# Redesigning a minibinder against a sigma-70 region 4 protein

Our target is an RNA polymerase sigma-70 region 4 domain-containing protein from Chthoniobacter.

Target sequence: MKKNGKKTAGKRGRRPVHTKRDLEIVRMHIQGVVHPQIAEQYGITRERVRQIVANHDQEPRRIFQRRRRAENDAQQAVESRQRKQKREARLQALSAAWKRGASISEIAEEFGISTPNAANALISYRRKRHPSLFPLRKPWVSAHRTPKSRTKSKTGKAI

Starting minibinder: MSAYEEFVEAAENKDFKKALKIIKKALEELKKELEKVGLEDVYDEYYKKLDKEGKKYEDTDDPESFLFYAQIALDLIGDKIKKKKQ

In silico complex, binder last:
């Protein structure tokens, strides 16, 4: 890229001229680029960079800071929505497994968590918001396995 | 009618006193099964948890939430018995 040194001059009047270069320098300062780097990139002195920044209105800095904050807020909103969606999906899956009659350890295995954590999740979700999603169901009791009419010991082995 | 069917029927009819009796009876039966497999400490642990949780719901008059907790506790006890017998 060629360097054009022709447009150096000019007594342009007494008001400062906000050249495209000066706006770029101010923008780089606001973004946190140190003045020696800016000076090297534009082939001017560090003192000249300081003068350009000091003479410029602070409004571009405020606009940039507002934009950065808005971007951070938008990112946090996306992450929050994703966490809500995951929680809702987990809630519905947990409710479905409970309603199917899955044991606590089967639920724990299905969700890749410990059995105590599965129990705590069921209790917490029901208590907080959703008693209808976790109705009382058949308890897992030894009476369900107590075989008064199911088996009598028989001679011989079952194959 | 099995104890499981009686529990569900009592809970659906909001007869929480009857549902609680069924839970207490199931816990006593599980105590006997725990003794057979040498897990009496498991009964003592869950009995203390159920007593503490029962006191929590006593002042709120929320027997359904306690019954939900209790049936989860029974499921956990049953799972320990099942694993020990394997």
């Amino acid at each position: 890229m060629k360097k054009n040194g022709k447009k150096t001059a000019g007594k342009r009047g007494r008001r400062p001229v906000h050249t495209k270069r000066d706006l770029e320098i101010v923008r780089m300062h606001i973004q946190g680029v140190v003045h020696p780097q800016i000076a090297e990139q534009y082939g001017i002195t560090r003192e000249r960079v300081r003068q350009i920044v000091a003479n410029h209105d602070q409004e571009p800095r405020r606009i940039f800071q507002r934009r950065r904050r808005a971007e951070n807020d938008a990112q946090q909103a996306v992450e929050s929505r994703q966490r809500k969606q995951k929680r809702e999906a987990r809630l519905q899956a947990l409710s479905a497994a409970w309603k199917r009659g899955a044991s606590i350890s089967e639920i724990a295995e299905e969700f890749g968590i410990s059995t105590p954590n599965a129990a705590n999740a069921l209790i917490s979700y029901r208590r907080k918001r959703h008693p209808s999603l976790f109705p009382l169901r058949k308890p897992w009791v030894s009476a369900h396995r107590t075989p008064k009419s199911r088996t009598k010991s028989k001679t011989g082995k079952a194959i | 009618m099995s104890a499981y069917e009686e529990f569900v029927e009592a809970a659906e009819n909001k007869d929480f006193k009857k549902a609680l009796k069924i839970i207490k009876k199931a816990l006593e039966e599980l105590k006997k099964e725990l003794e057979k497999v040498g897990l009496e400490d498991v009964y003592d642990e869950y009995y203390k948890k159920l007593d503490k949780e029962g006191k929590k719901y006593e002042d709120t008059d929320d027997p359904e939430s306690f019954l939900f907790y209790a049936q989860i506790a029974l499921d956990l006890i049953g799972d320990k018995i099942k694993k020990k017998k394997q």

Every structure and outcome we discuss comes from computation, and no affinity is measured.

## A11Y

We begin with the starting design as our template and make A11Y, in the binder's first helix. The change is predicted to be deleterious. Alanine already touches target L136, and tyrosine finds no additional partner. Meanwhile, binder F7, V8 and E64 lose their packing against target R137, K138 and R126, respectively. Perhaps the ring is too bulky here. We keep the template.

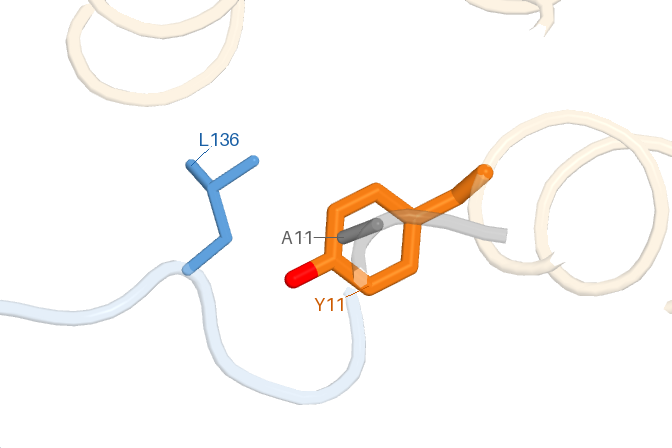
A11Y beside target L136, with the old side chain in gray, the new one in orange and target residues in blue. Only one of the repeated predictions is pictured each time, with dashes for its possible hydrogen bonds; the text counts only contacts that most of the models share.

## E33Y

With E33Y, in helix 2, the modelled interaction gets much weaker. Neither side chain makes a lasting contact with the target, yet binder F7, A11 and E64 lose packing against target R137, L136 and R126, respectively. The effect seems indirect, and the contacts do not reveal its cause. We discard the change.

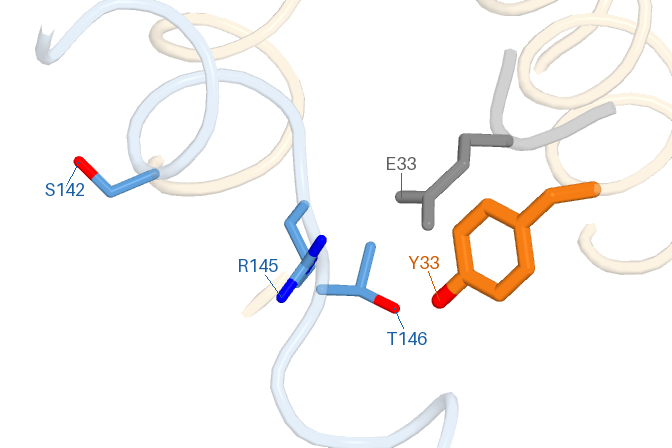
E33Y, shown with target S142, R145 and T146.

## D79S and K85Q

This variant pairs D79S and K85Q in helix 4, and it is predicted to be damaging. Binder D79 forms a hydrogen bond with target S105, which the shorter serine only grazes. Position 85 stays clear of the target either way. The lost bond is the likelier explanation, although we cannot separate the two changes. Neither is kept.

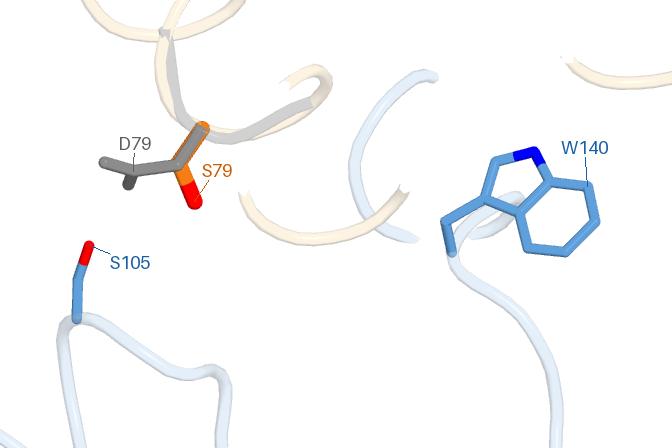
D79S, shown with target S105 and W140.

## E33L and E64A

Combining E33L in helix 2 with E64A in helix 4 is predicted to be strongly deleterious. In the template, binder E64 forms a salt bridge with target R126 and also rests against L136, while E33 has no regular partner. Alanine cannot supply that charge, but the variant has no reliable modelled placement, so we can neither inspect its contacts nor divide the blame. The template stands.

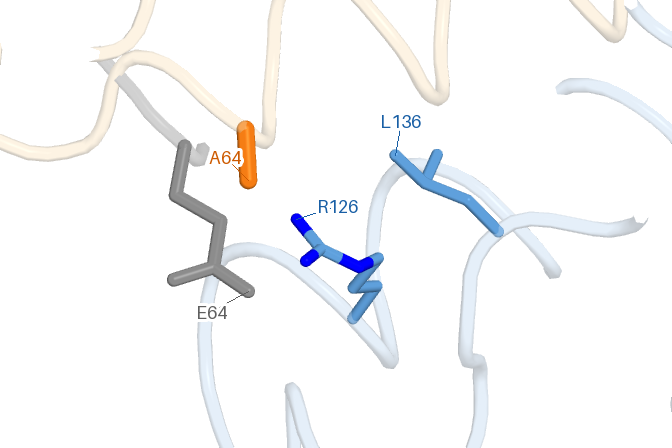
E64A, shown with target R126 and L136.

## T60E and L67M

Next come T60E in helix 3 and L67M in helix 4. Together they are predicted to be beneficial. Where threonine has no consistent contact, glutamate forms a salt bridge with target R127. Methionine, like the leucine it replaces, lies against target L136.

The binder also shifts. Its D62 gains a second salt bridge to target R127, its Y57 leans on that same arginine, and its I23 reaches target W140. In exchange, binder F7 leaves target R137 and P139, and V8 leaves K138. Surrounding an arginine with acidic groups is a plausible source of the gain, though this pair does not isolate it. Both changes enter the template.

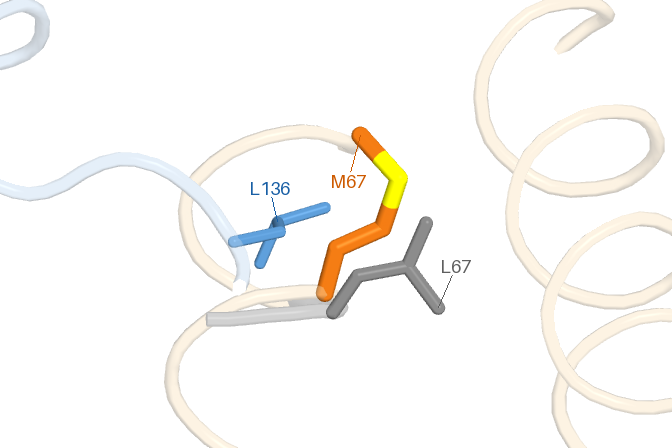
L67M, shown with target L136.

## E33Q

On this new template, E33Q is predicted to be neutral. Glutamine keeps roughly the shape of glutamate without its charge, and neither holds on to the target. So helix 2 does not appear to need a negative charge here, at least in this background. We stay with E33.

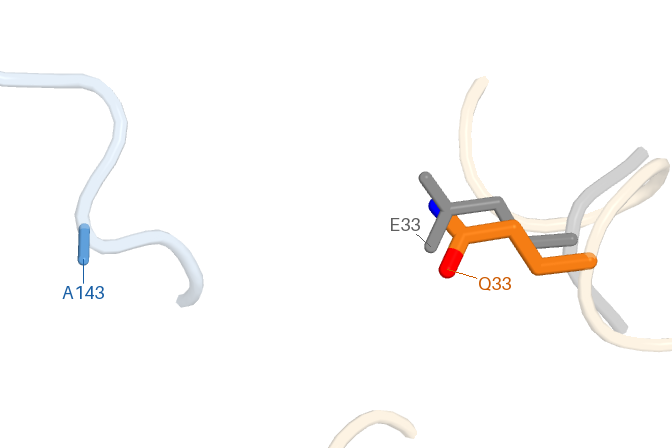
E33Q, shown with target A143.

## A3L and Y69F

With A3L in helix 1 and Y69F in helix 4, the modelled interaction is about as strong as before. Position 3 only brushes target W140, whichever side chain it carries. Removing the hydroxyl at position 69 leaves the ring in looser contact with target I123, and binder L76 loses touch with target A119. These contacts may be peripheral, or the changes may offset each other. We adopt neither.

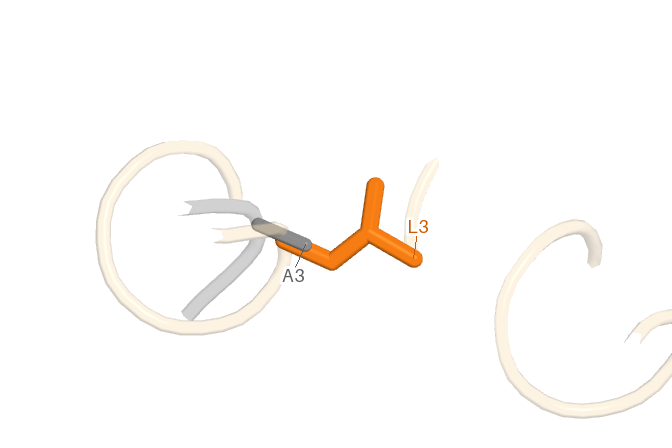
A3L, with the old binder superimposed on the new pose and no target residue near enough to draw.

## E53M

E53M, in helix 3, is predicted to be tolerated, with no real gain. Neither glutamate nor methionine engages the target, which probably explains why exchanging a charge for a hydrophobic group matters so little. The template is unchanged.

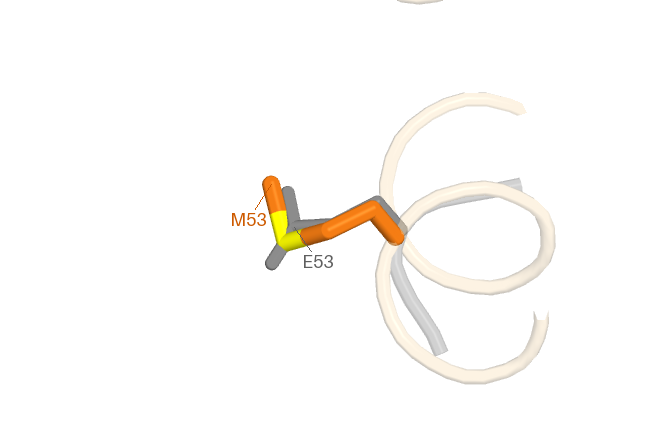
E53M, with no target residue near enough to draw.

## F68Q and Q71L

Now we make F68Q and Q71L, both in helix 4. The modelled interaction weakens sharply. Binder F68 sits among target W98, L122, I123, R126, F134 and L136, a largely hydrophobic pocket. Glutamine makes hydrogen bonds to R126 and the L122 backbone, but gives up most of that packing.

Binder Q71 touches target W98, L136 and R137 and donates or accepts a hydrogen bond at the R137 backbone. Leucine contacts target L136 and P139, but its side chain cannot form that bond. The binder moves, and its I23 and L74 leave target W140. Each site seems to receive the opposite of the chemistry it suits, though either change could dominate. We drop both.

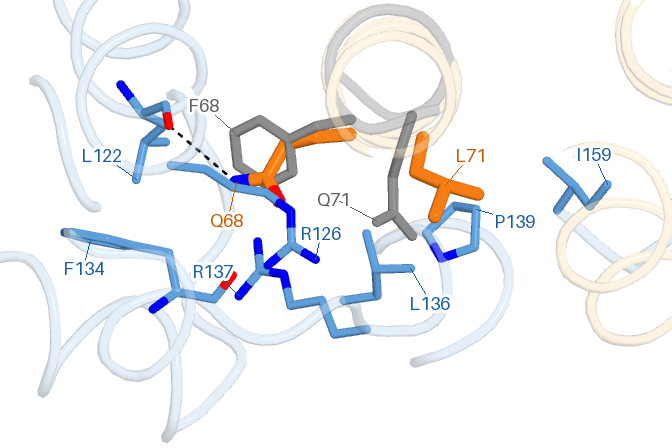
F68Q and Q71L, shown with target L122, R126, F134, L136, R137, P139 and I159.

## F68L

F68L alone is predicted to be highly damaging. The binder can no longer be placed with confidence, so we have no new contacts to read. Leucine is hydrophobic, but it is smaller than phenylalanine and lacks the flat ring. Taken with the glutamine variant, this suggests that the pocket by target W98 and F134 needs aromatic size and shape. F68 stays.

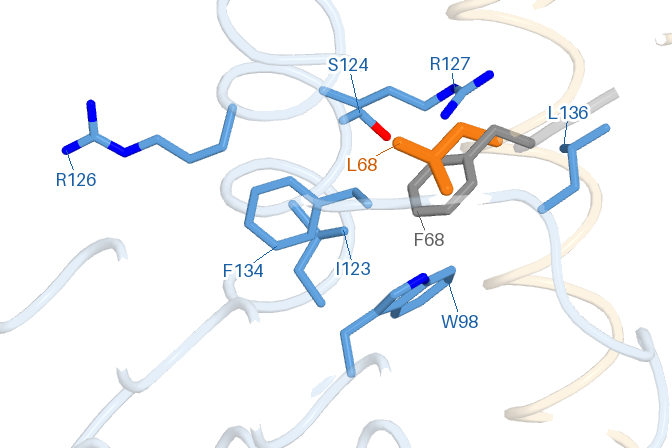
F68L, shown with target W98, I123, S124, R126, R127, F134 and L136.

## F7I and I23M

For F7I in helix 1 together with I23M in helix 2, the prediction is strongly deleterious. Both original residues rest against target W140, and neither replacement does. The binder shifts and gains hydrogen bonds to target R126 and the I104 backbone, but loses the salt bridge from its D62 to target R127, along with some helix 4 packing. The two side chains may help set the binder's orientation, although their separate roles remain unknown. We retain the template.

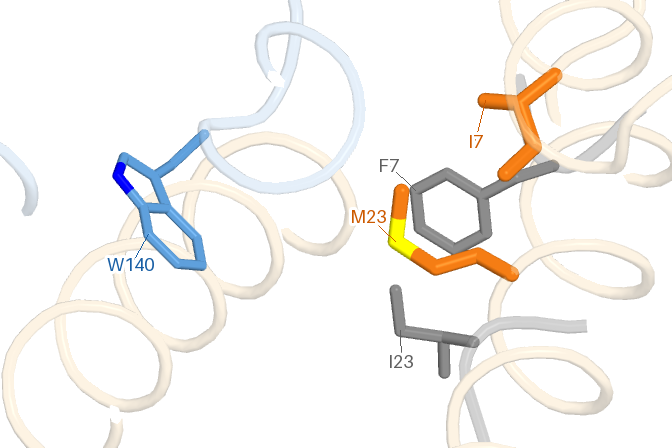
F7I and I23M, shown with target W140.

## Y4F and K56E

The pairing of Y4F in helix 1 and K56E in helix 3 is predicted to be neutral. The ring at position 4 keeps target W140 and trades K138 for L136. Binder K56 lies near target R127, positive beside positive. Glutamate removes that apparent repulsion but forms no salt bridge, which may be why we see no benefit. Neither change goes forward.

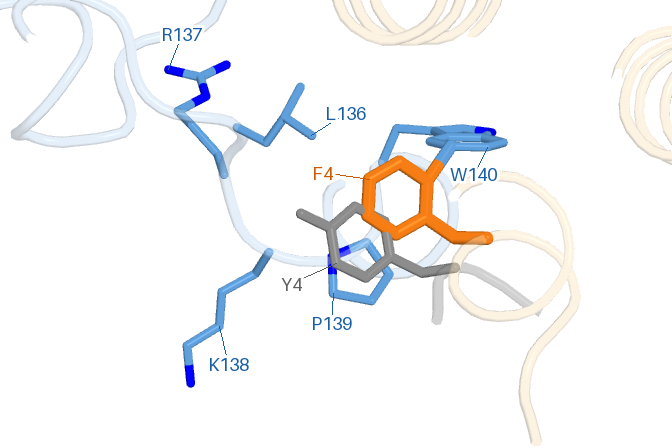
Y4F, shown with target L136, R137, K138, P139 and W140.

## E60L

E60L, in helix 3, makes the modelled interaction far weaker. Leucine cannot replace the salt bridge to target R127 and finds no other partner. As the binder shifts, its D62 loses R127 too, while its Y4 picks up target P139. Both threonine and leucine thus leave the arginine without these bridges, which supports the idea that E60 organizes the charged patch. We keep it.

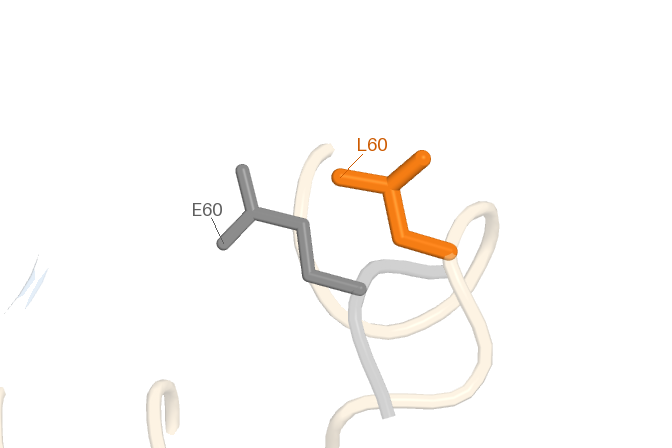
E60L, with the old binder superimposed on the new pose and no target residue near enough to draw.

## E64I

In helix 4, E64I is predicted to be very damaging. Isoleucine touches target L136 but gives up the salt bridge to R126. The pose changes, and despite some new contacts, binder D62 loses target R127, F68 loses L136 and Q71 loses W98. This agrees with the earlier variant containing E64A, and suggests that hydrophobic contact is a poor substitute for the charge. E64 remains.

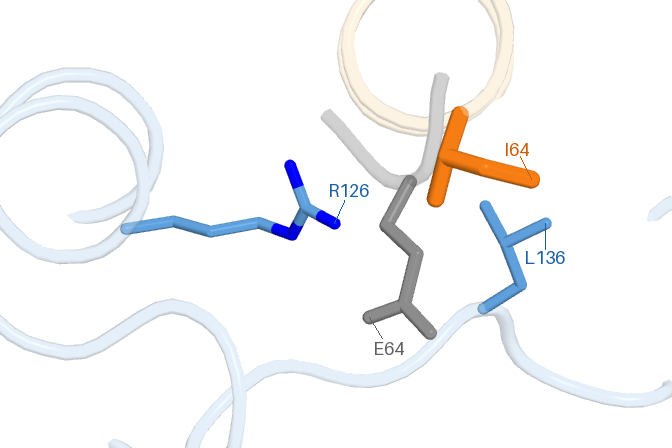
E64I, with the old binder superimposed on the new pose, shown with target R126 and L136.

## L76Q

The modelled interaction gets weaker with L76Q, further along helix 4. Leucine covers target I104 and A119, whereas glutamine reaches only I104. A polar amide probably suits this nonpolar surface less well, so we leave the leucine in place.

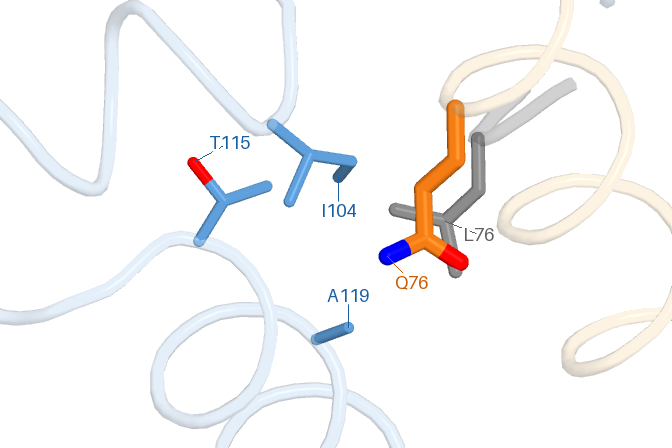
L76Q, shown with target I104, T115 and A119.

## Q71N

Q71N shortens a helix 4 side chain by one carbon and is predicted to be advantageous. Asparagine keeps the hydrogen bond to the target's R137 backbone and the packing against W98 and R137, while releasing L136.

The binder resettles. Its Y4 moves from target K138 to P139, V8 meets L136 and L30 meets V141, while its I23 and L74 leave target W140. The shorter amide may preserve the bond while allowing a better overall fit. This change joins the template.

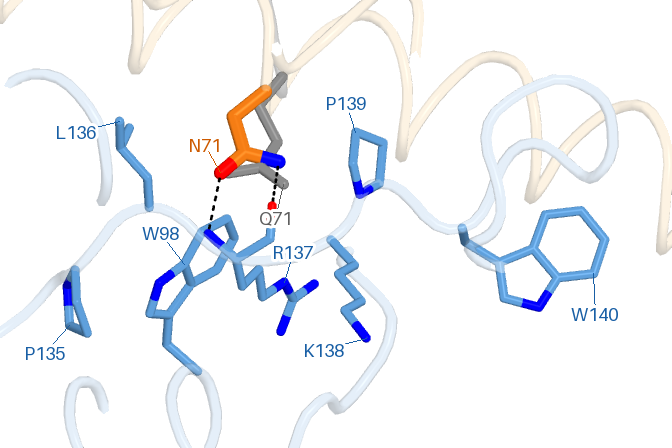
Q71N, shown with target W98, P135, L136, R137, K138, P139 and W140.

## What this target wants from a binder

The best design carries T60E, L67M and Q71N. Its modelled interface is confident, and its predicted interaction is much stronger than that of the starting design.

Final minibinder: MSAYEEFVEAAENKDFKKALKIIKKALEELKKELEKVGLEDVYDEYYKKLDKEGKKYEDEDDPESFMFYANIALDLIGDKIKKKKQ

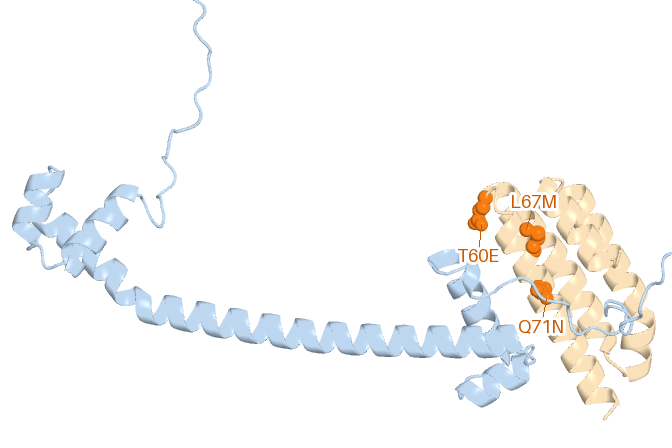
The final complex, with the target in pale blue, the binder in pale orange and side chains that differ from the start as orange spheres.

The predictions favor a hydrophobic center on binder helix 4. Aromatic F68 fills the pocket formed by target W98, L122, I123 and F134, and nonpolar L76 covers target I104. Binder I72 lies between them and M67 meets target L136, though neither is tested alone.

Around that center, the predictions favor acidic side chains facing the target's arginines: binder E60 and D62 for R127, and E64 for R126. Binder D75, never varied, pairs with target R137. A short amide at binder position 71 suits the target's R137 backbone, and D79 appears useful as a partner for target S105.

They disfavor shrinking F68, putting hydrophobic residues at binder positions 60 or 64, making 76 polar, placing tyrosine at 11 or 33, and combining F7I with I23M. Adding a hydrophobic side chain that faces no partner, as at position 53, brings no predicted gain.